Scientist: Let's start with the two sequences. The target is PhoB, the phosphate regulon response regulator from Mucilaginibacter, and the sequence may be only one domain of it.
Target sequence: MPAHDHKILIVDDDPDILELLTYILAAEGYQVVSSTNGKETDSLHEILPDLVLLDLRMNGAAQAGAKICLKLKTQANTKSLPVILISAEPDIESIAKYCYADDYISKPFNIHDFLSKVRTNLYDRKSNGGTP
The starting binder is a nanobody, numbered sequentially along the chain.
Starting nanobody: QVQLQESGGGLVQSGGSLRLSCAASRNADSFFINGWYRQAPGNQRELVASIFQFAGSRYVDSVKGRFTISRDIAENTVYLQMNSLNPEDTAVYYCKGIEFEGGWILDYWGKGTQVTVSS

Co-folded model of the target and the binder:
Amino acid sequence: MPAHDHKILIVDDDPDILELLTYILAAEGYQVVSSTNGKETDSLHEILPDLVLLDLRMNGAAQAGAKICLKLKTQANTKSLPVILISAEPDIESIAKYCYADDYISKPFNIHDFLSKVRTNLYDRKSNGGTP
Amino acid sequence: QVQLQESGGGLVQSGGSLRLSCAASRNADSFFINGWYRQAPGNQRELVASIFQFAGSRYVDSVKGRFTISRDIAENTVYLQMNSLNPEDTAVYYCKGIEFEGGWILDYWGKGTQVTVSS
């Protein structure tokens, strides 16, 4: 199993999805911090994630993730942090463009596509400085 | 497609017990996670209990020691045994399943069953 130094913050109000994705990402060697309500996005200076997986719906608010993503992407200290949106909304591509997300994943999703997008946004972008 | 069907809800006096059942339209051992959620009027749906194939059972604090989630693979059914019920447990209870199929992560919800606990 490869050793990864990268830390991923997952934000999703579904605790079962969080547990499953945490299990999958940890098995790939990532360090995972999870959040059901997005409050951890106010503590990024302490968490220091390398990537954020961000669900659009949180606690009944259908576009809460888009607001968080837009905030992160318009602030100088966080705009270079990769953000992948996750959603069952049919217009996820348009929402991702609106809030300047780096990528998006439609629900339901394939695990190989999910892991590939995580790897691409951590390693294959120029902002990451290299490949693993 | 998987369909989930809850049963076993109803009216019960405080202190009583109910057993909720959730039958899957196909083999329940294909689910990595099975769960029970509930929603009282005016509230958001909340986790009650879940069972993860690789890590065991999890419960919200308000039901620990009173509720038990289990699976019967042969009957293709997930159960929630609810003991020492109180009026705060009154809600619509929903069954949930999460599976992998062909590499896909898929989730399914039942239509819900009403549980009413009278004082």
What does the site look like?

Colleague: It combines helical and loop segments. The target's Asp14, Asp16 and Glu19 make one part acidic, while its Leu20, Leu21, Ile24 and Ile111 offer greasy surface. A loop adds the target's Lys107, Pro108, Phe109 and Asn110. On the nanobody, Arg58 in CDR2 forms salt bridges with Asp16 and Glu19, and Lys96 in CDR3 does so with Asp14 and Asp16. Further along CDR3, Trp104, Ile105 and Leu106 lie against the 108–110 loop. All of this is computed, not measured: each effect comes from comparing how a structure prediction model scores the interfaces.

Scientist: The first variant carries three mutations: histidine in place of Ile33, leucine in place of Phe54 and leucine in place of Ile105. How does it compare with the starting design, our first reference?

Colleague: Predicted affinity decreases, so the reference stays. In the reference, Ile33 in CDR1 rests against the target's Asp16, Phe54 in CDR2 against Tyr23, and Ile105 in CDR3 against Leu20 and Phe109, with a backbone-to-backbone hydrogen bond to Phe109 as well. The variant's pose is too uncertain to say what replaces those contacts. Swapping greasy isoleucine for polar histidine may contribute, but the three mutations can't be separated.

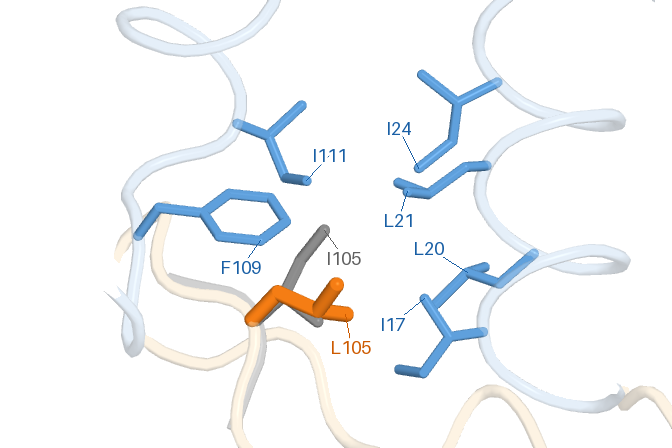
Close-up of leucine in place of Ile105, with the old side chain in gray, the new one in orange and the target's Ile17, Leu20, Leu21, Ile24, Phe109 and Ile111 in blue. The close-ups each come from a single predicted structure, whose polar contacts are dashed; the discussion ignores those that don't recur across predictions.

Scientist: Next, tryptophan in place of Phe32, leucine in place of Ile33 and asparagine in place of Arg58, all in one variant. What happens?

Colleague: Predicted affinity falls, and the reference is unchanged. Phe32 in CDR1 makes only marginal contact with the target's Leu20, whereas Ile33 sits against Asp16. Arg58 does more, touching Pro15 and forming salt bridges with Asp16 and Glu19. Asparagine is uncharged and can't form those bridges, which may matter here. The variant has no dependable pose, though, and nothing isolates one mutation from the others.

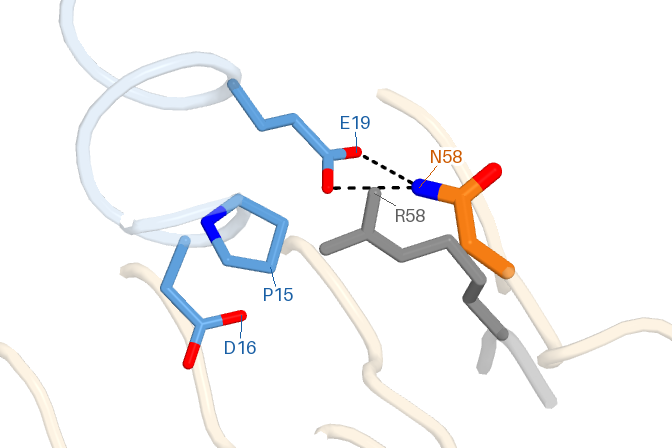
Close-up of asparagine in place of Arg58, with the target's Pro15, Asp16 and Glu19.

Scientist: Another triple in the starting design: histidine in place of Ser50, leucine in place of Phe54 and serine in place of Arg58. Where does predicted affinity go?

Colleague: It decreases, so this variant isn't carried forward. Ser50 in CDR2 hydrogen-bonds to the target's Asp16, next to the salt bridges of Arg58, and Phe54 lies on Tyr23. The new contacts can't be read with confidence. Serine at 58 is small and neutral, so the charge pairing with Asp16 and Glu19 is no longer available. That is a plausible part of the loss, not a proven one.

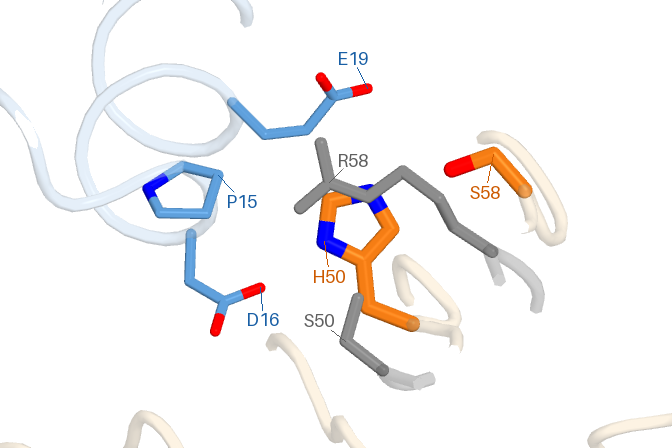
Close-up of histidine in place of Ser50 and serine in place of Arg58, with the target's Pro15, Asp16 and Glu19.

Scientist: Now a single mutation at that position, tyrosine in place of Arg58. Could an aromatic ring serve there?

Colleague: By prediction, not as well: affinity is expected to fall, and the reference holds. This time the effect belongs to position 58 alone. Tyrosine can pack and hydrogen-bond, but it has no positive charge to pair with the target's Asp16 and Glu19. That may be the cost, although the modelled pose is too unsure to show what tyrosine does instead.

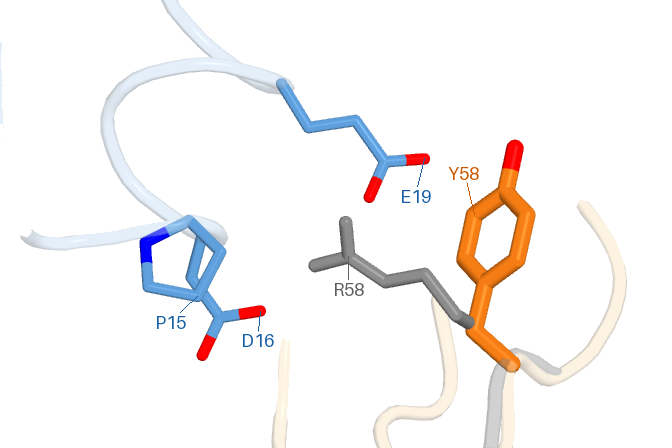
Close-up of tyrosine in place of Arg58, laid onto the earlier design's pose, with the target's Pro15, Asp16 and Glu19.

Scientist: Then glutamate in place of Asp107, at the far end of CDR3. The charge stays negative and the side chain grows by one carbon. Does that matter?

Colleague: Predicted affinity increases, and this variant becomes the reference. The contacts don't explain why. Asp107 sits near the target's Asp14, a like-charge pairing, and Glu107 does the same. The only other recorded change is a loss, since Arg58 no longer packs on Pro15. The extra length of glutamate is the obvious difference, but how it helps remains open.

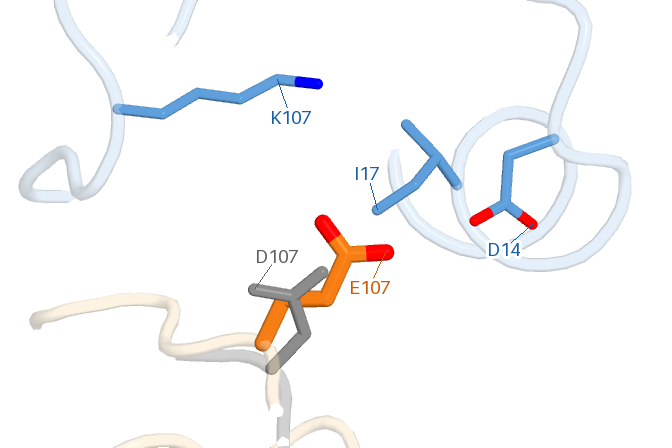
Close-up of glutamate in place of Asp107, with the target's Asp14, Ile17 and Lys107.

Scientist: On that new reference, consider glutamate in place of Phe32. It trades a greasy ring for a negative charge in CDR1. What is the effect?

Colleague: Predicted affinity stays about the same, so the reference is kept. Neither Phe32 nor Glu32 holds a steady contact with the target, which fits the small effect. Elsewhere, Arg58 gains a hydrogen bond to the backbone of the target's Pro15, while the backbone of Gly103 loses one to Asn110.

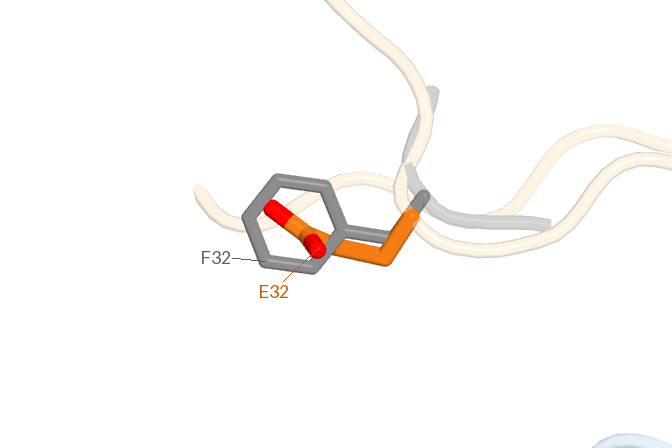
Close-up of glutamate in place of Phe32, where no target residue is close enough to be drawn.

Scientist: Two mutations together now: leucine in place of Asn34 in CDR1 and leucine in place of Ser57 in CDR2. Both replace polar residues with greasy ones. Do they change anything?

Colleague: Predicted affinity rises, and the pair enters the reference. Neither position has a steady target contact before or after, so any benefit is presumably indirect. Around them, Arg58 again packs on the target's Pro15, and Lys96 loses its salt bridge with Asp16. Those shifts don't clearly account for the gain, and the two leucines aren't tested apart.

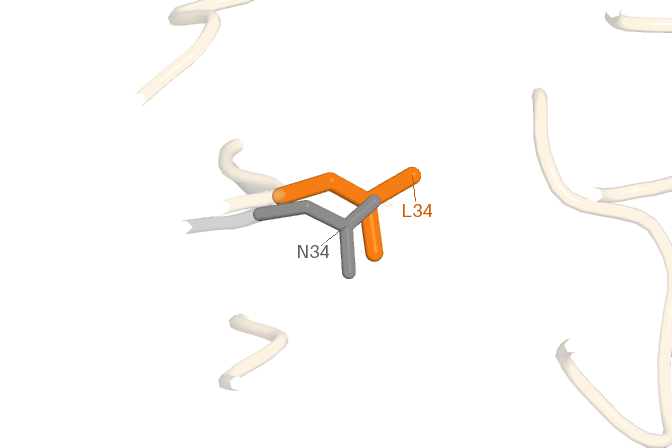
Close-up of leucine in place of Asn34, where no target residue is close enough to be drawn.

Scientist: The next variant puts threonine in place of Ser50 and isoleucine in place of Arg58. One change is conservative and the other removes a charge. How does it fare?

Colleague: Predicted affinity falls sharply, and the reference stays. Thr50 keeps the hydrogen bond to the target's Asp16. Ile58 still touches Glu19 but gives up the salt bridge with it, along with the packing on Pro15. Lys96 regains its salt bridge with Asp16, yet that doesn't rescue the variant. A greasy side chain can't neutralize Glu19, so position 58 is the likelier source of the loss, though the mutations come as a pair.

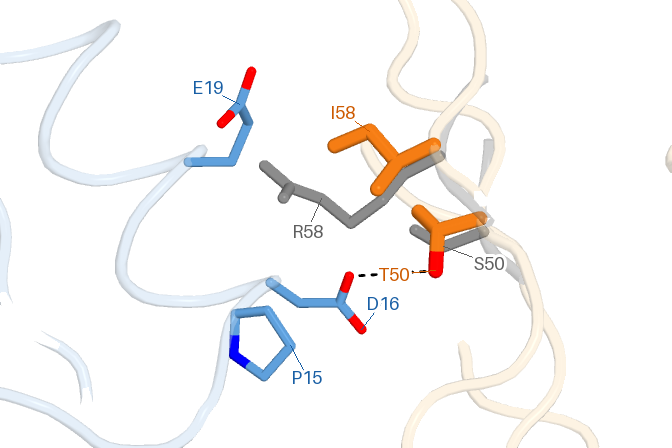
Close-up of isoleucine in place of Arg58 and threonine in place of Ser50, with the target's Pro15, Asp16 and Glu19.

Scientist: What about leucine in place of Ile98 in CDR3, a swap between two greasy residues of equal size?

Colleague: Predicted affinity decreases, and Ile98 remains in the reference. The local contacts wouldn't suggest it: Ile98 only grazes the target's Asp16, Ile17 and Leu20, while Leu98 packs more firmly on Asp16 and Ile17. Lys96 also gains a salt bridge with Asp16. Against that, Gln44 loses its contact with Asn59, and Leu106 its contact with Pro108. Those distant losses may outweigh the local gain.

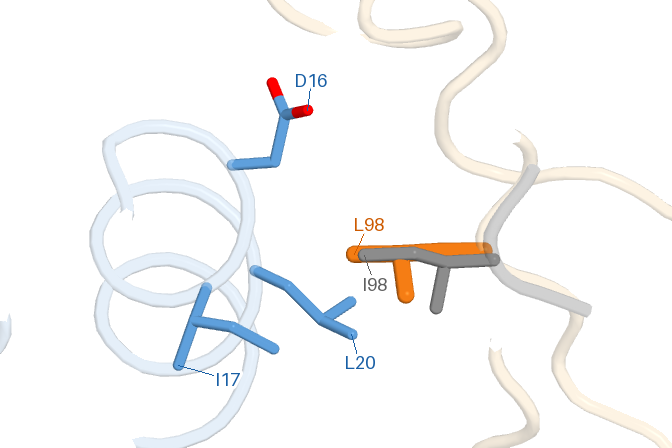
Close-up of leucine in place of Ile98, with the target's Asp16, Ile17 and Leu20.

Scientist: Back to CDR1, with valine in place of Ile33. That removes one carbon from a side chain that sits on the target's Asp16. Is the difference felt?

Colleague: Hardly: predicted affinity is about level, and the reference doesn't change. Val33 still packs on Asp16, which fits the neutral result. Nearby, Phe52 in CDR2 moves its contact from the target's Tyr23 to Asp16.

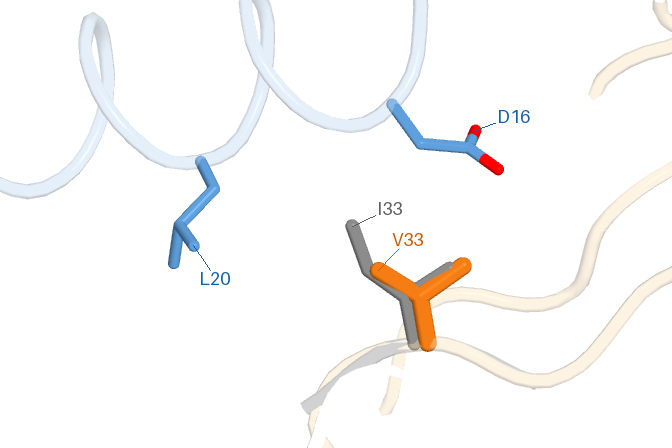
Close-up of valine in place of Ile33, with the target's Asp16 and Leu20.

Scientist: And leucine in place of Ile33, in the same reference?

Colleague: Here predicted affinity falls, so isoleucine stays. Leu33 still packs on the target's Asp16 and no other contact changes, so the listed contacts don't explain the drop. Leucine and isoleucine are equal in size but branch at different points, so shape may be what matters.

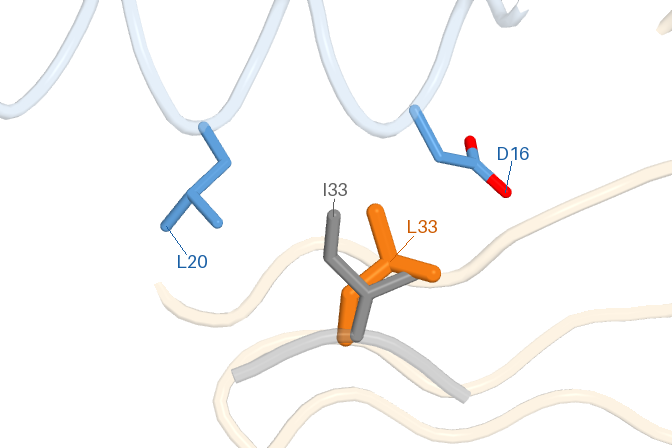
Close-up of leucine in place of Ile33, with the target's Asp16 and Leu20.

Scientist: Now a triple: glutamate in place of Phe32, valine in place of Ile33 and leucine in place of Ile105. What does the combination do?

Colleague: Predicted affinity increases, and all three mutations join the reference. Glu32 keeps a contact with the target's Leu20 but loses Tyr23, and Val33 stays on Asp16. Leu105 keeps its backbone hydrogen bonding and packing with Phe109 but loses Leu20. In exchange, Phe52 packs on Asp16, Ile98 on Ile17, and the backbone of Gly102 hydrogen-bonds to Asn110. These new contacts may add up to the gain. The glutamate and the valine were each neutral alone in earlier references, but leucine at 105 hasn't been isolated, so the credit belongs to the set.

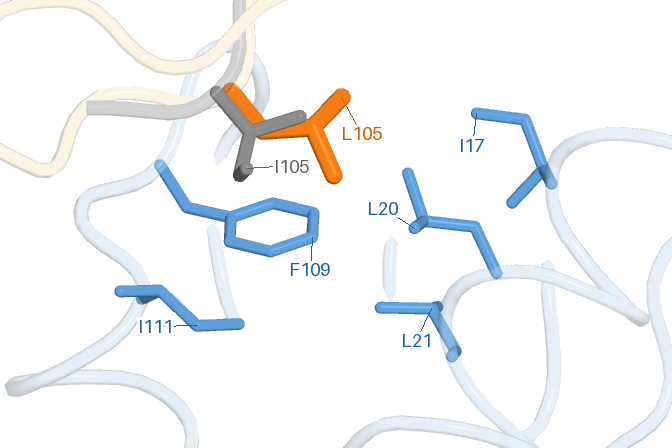
Close-up of leucine in place of Ile105, with the target's Ile17, Leu20, Leu21, Phe109 and Ile111.

Scientist: In that reference, take isoleucine in place of Val33 and valine in place of Leu105. Does it matter which greasy residue sits at each place?

Colleague: It seems to, because predicted affinity decreases and the reference stays. Ile33 still packs on the target's Asp16, and Val105 holds Phe109 and even adds Ile111. The losses lie around them: Glu32 leaves Leu20, while Phe52 and Ile98 both leave Asp16. Those lost contacts may explain the fall, but the result doesn't say which mutation causes it.

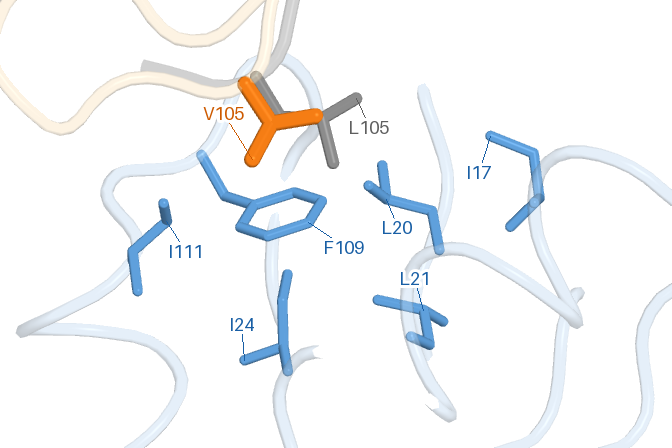
Close-up of valine in place of Leu105, with the target's Ile17, Leu20, Leu21, Ile24, Phe109 and Ile111.

Scientist: Next, both basic positions change at once: tyrosine in place of Arg58 and aspartate in place of Lys96. What is predicted?

Colleague: A sharp fall in affinity, so neither is carried forward. In the reference, Arg58 has a salt bridge with the target's Glu19 and a hydrogen bond to the backbone of Pro15, and Lys96 has a salt bridge with Asp14. Aspartate at 96 would put a negative charge where the target is already negative, so repulsion is a reasonable inference. The variant's pose is unreliable, however, and the two effects can't be split.

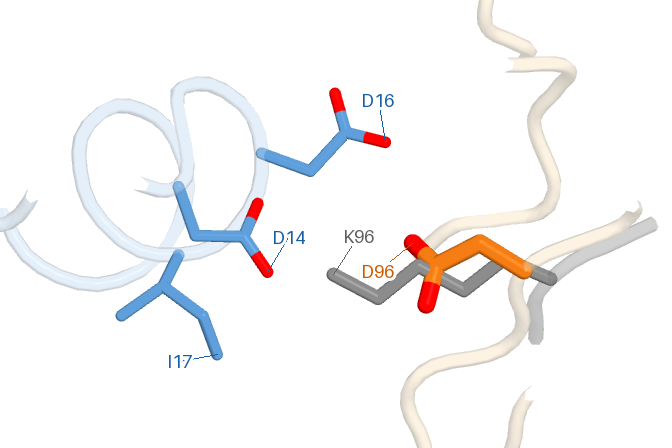
Close-up of aspartate in place of Lys96, with the target's Asp14, Asp16 and Ile17.

Scientist: Then isoleucine in place of Phe100 in CDR3. The phenylalanine touches the target's Leu20, Ile24 and Ile111. Is the smaller side chain better or worse there?

Colleague: Better, according to the prediction: affinity rises, and the variant becomes the reference. Ile100 keeps only Ile111 of those three contacts. Meanwhile Leu105 gains packing on Leu20 and Ile111, and Arg58 packs on Glu19. Perhaps the smaller residue leaves room for Leu105 to settle onto the greasy patch. As a single mutation, it can claim the gain itself.

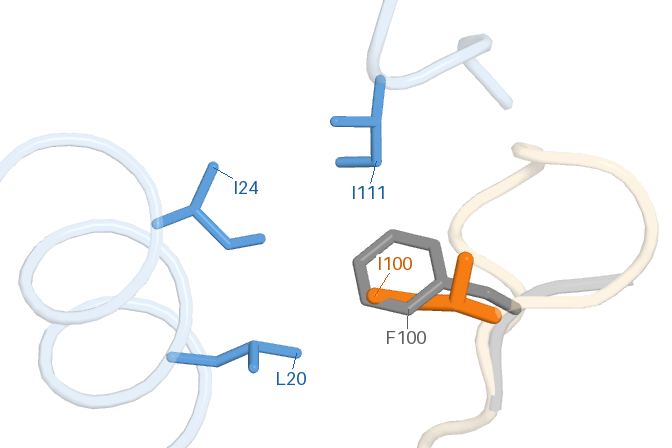
Close-up of isoleucine in place of Phe100, with the target's Leu20, Ile24 and Ile111.

Scientist: Position 58 again, this time with glutamate in place of Arg58, a full reversal of charge facing the target's acids. What happens?

Colleague: Predicted affinity is roughly unchanged, and the reference keeps its arginine. That is hard to square with the contacts. Arg58 has salt bridges with the target's Asp16 and Glu19 and a hydrogen bond to the backbone of Pro15. Glu58 has none of these and sits near Glu19 with the same charge. So losing the positive charge can't by itself explain every result at this position, and the contacts offer no better answer.

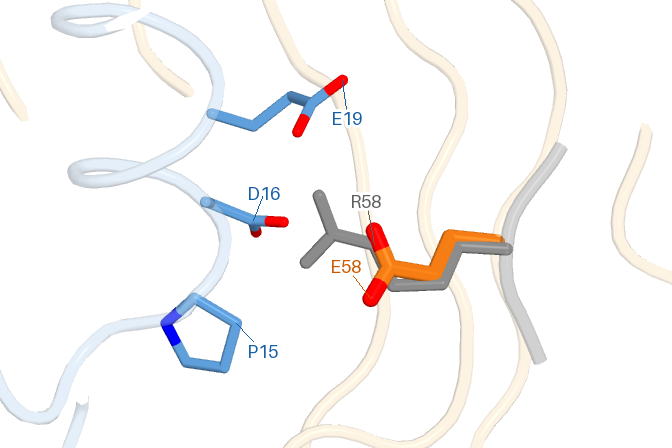
Close-up of glutamate in place of Arg58, with the target's Pro15, Asp16 and Glu19.

Scientist: The last variant has tyrosine in place of Glu32, arginine in place of Lys96 and tyrosine in place of Leu105. Where does it land?

Colleague: Predicted affinity falls, so the reference stands. Tyr32 still touches the target's Leu20, and Arg96 preserves the salt bridge with Asp14. Tyr105 reaches the target's Lys107 but loses Ile111. The nanobody's Glu107 now pairs with that same lysine, an apparent gain. On the other side, Arg58 loses its hydrogen bond to the Pro15 backbone, and the Gly102 backbone loses its bond to Asn110. These losses may outweigh the gains, with no single mutation to blame.

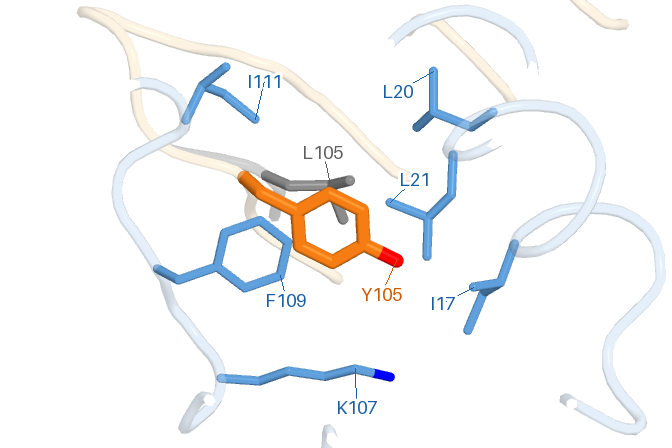
Close-up of tyrosine in place of Leu105, with the target's Ile17, Leu20, Leu21, Lys107, Phe109 and Ile111.

Scientist: So which design finishes as the best?

Colleague: The one with isoleucine at 100. It also carries Glu32, Val33, Leu34, Leu57, Leu105 and Glu107, and its predicted affinity is far higher than the starting design's.
Final nanobody: QVQLQESGGGLVQSGGSLRLSCAASRNADSFEVLGWYRQAPGNQRELVASIFQFAGLRYVDSVKGRFTISRDIAENTVYLQMNSLNPEDTAVYYCKGIEIEGGWLLEYWGKGTQVTVSS

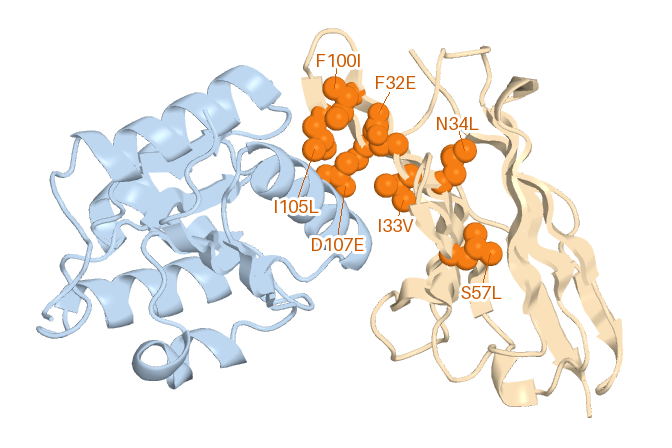
The whole final complex, with the target in pale blue, the nanobody in pale orange and the side chains that differ from the start as orange spheres.

Scientist: What, then, does this target want from a binder?

Colleague: The predictions favor basic side chains facing the acidic patch and well-shaped greasy ones beside it. Lys96 meets the target's Asp14. Arginine there keeps the salt bridge but appears only in a losing triple, and aspartate only in a pair that falls sharply. Arg58 is the safe choice near Asp16 and Glu19: tyrosine alone lowers predicted affinity, and asparagine, serine and isoleucine all appear in losing combinations. Yet glutamate is neutral, so arginine isn't shown to be essential. Ser50 supplies a hydrogen bond to Asp16, which threonine can also make.

Among the greasy positions, 33 favors valine or isoleucine over leucine, 98 favors isoleucine over leucine, and 100 favors isoleucine over phenylalanine. At 105, leucine suits the final design, against the target's Leu20, Phe109 and Ile111, but it is never tested alone. Valine and tyrosine there appear only in losing combinations.

Some gains lie outside what contacts reveal. Glutamate beats aspartate at 107 despite the nearby Asp14, and leucines at 34 and 57 help as a pair without touching the target. Trp104 and Leu106, on the 108–110 loop, are never varied, so their importance is only inferred from the model. What to avoid is trading away contacts around the acidic patch, or assuming that greasy residues of similar size are interchangeable. Whether any of these designs really binds is still unknown.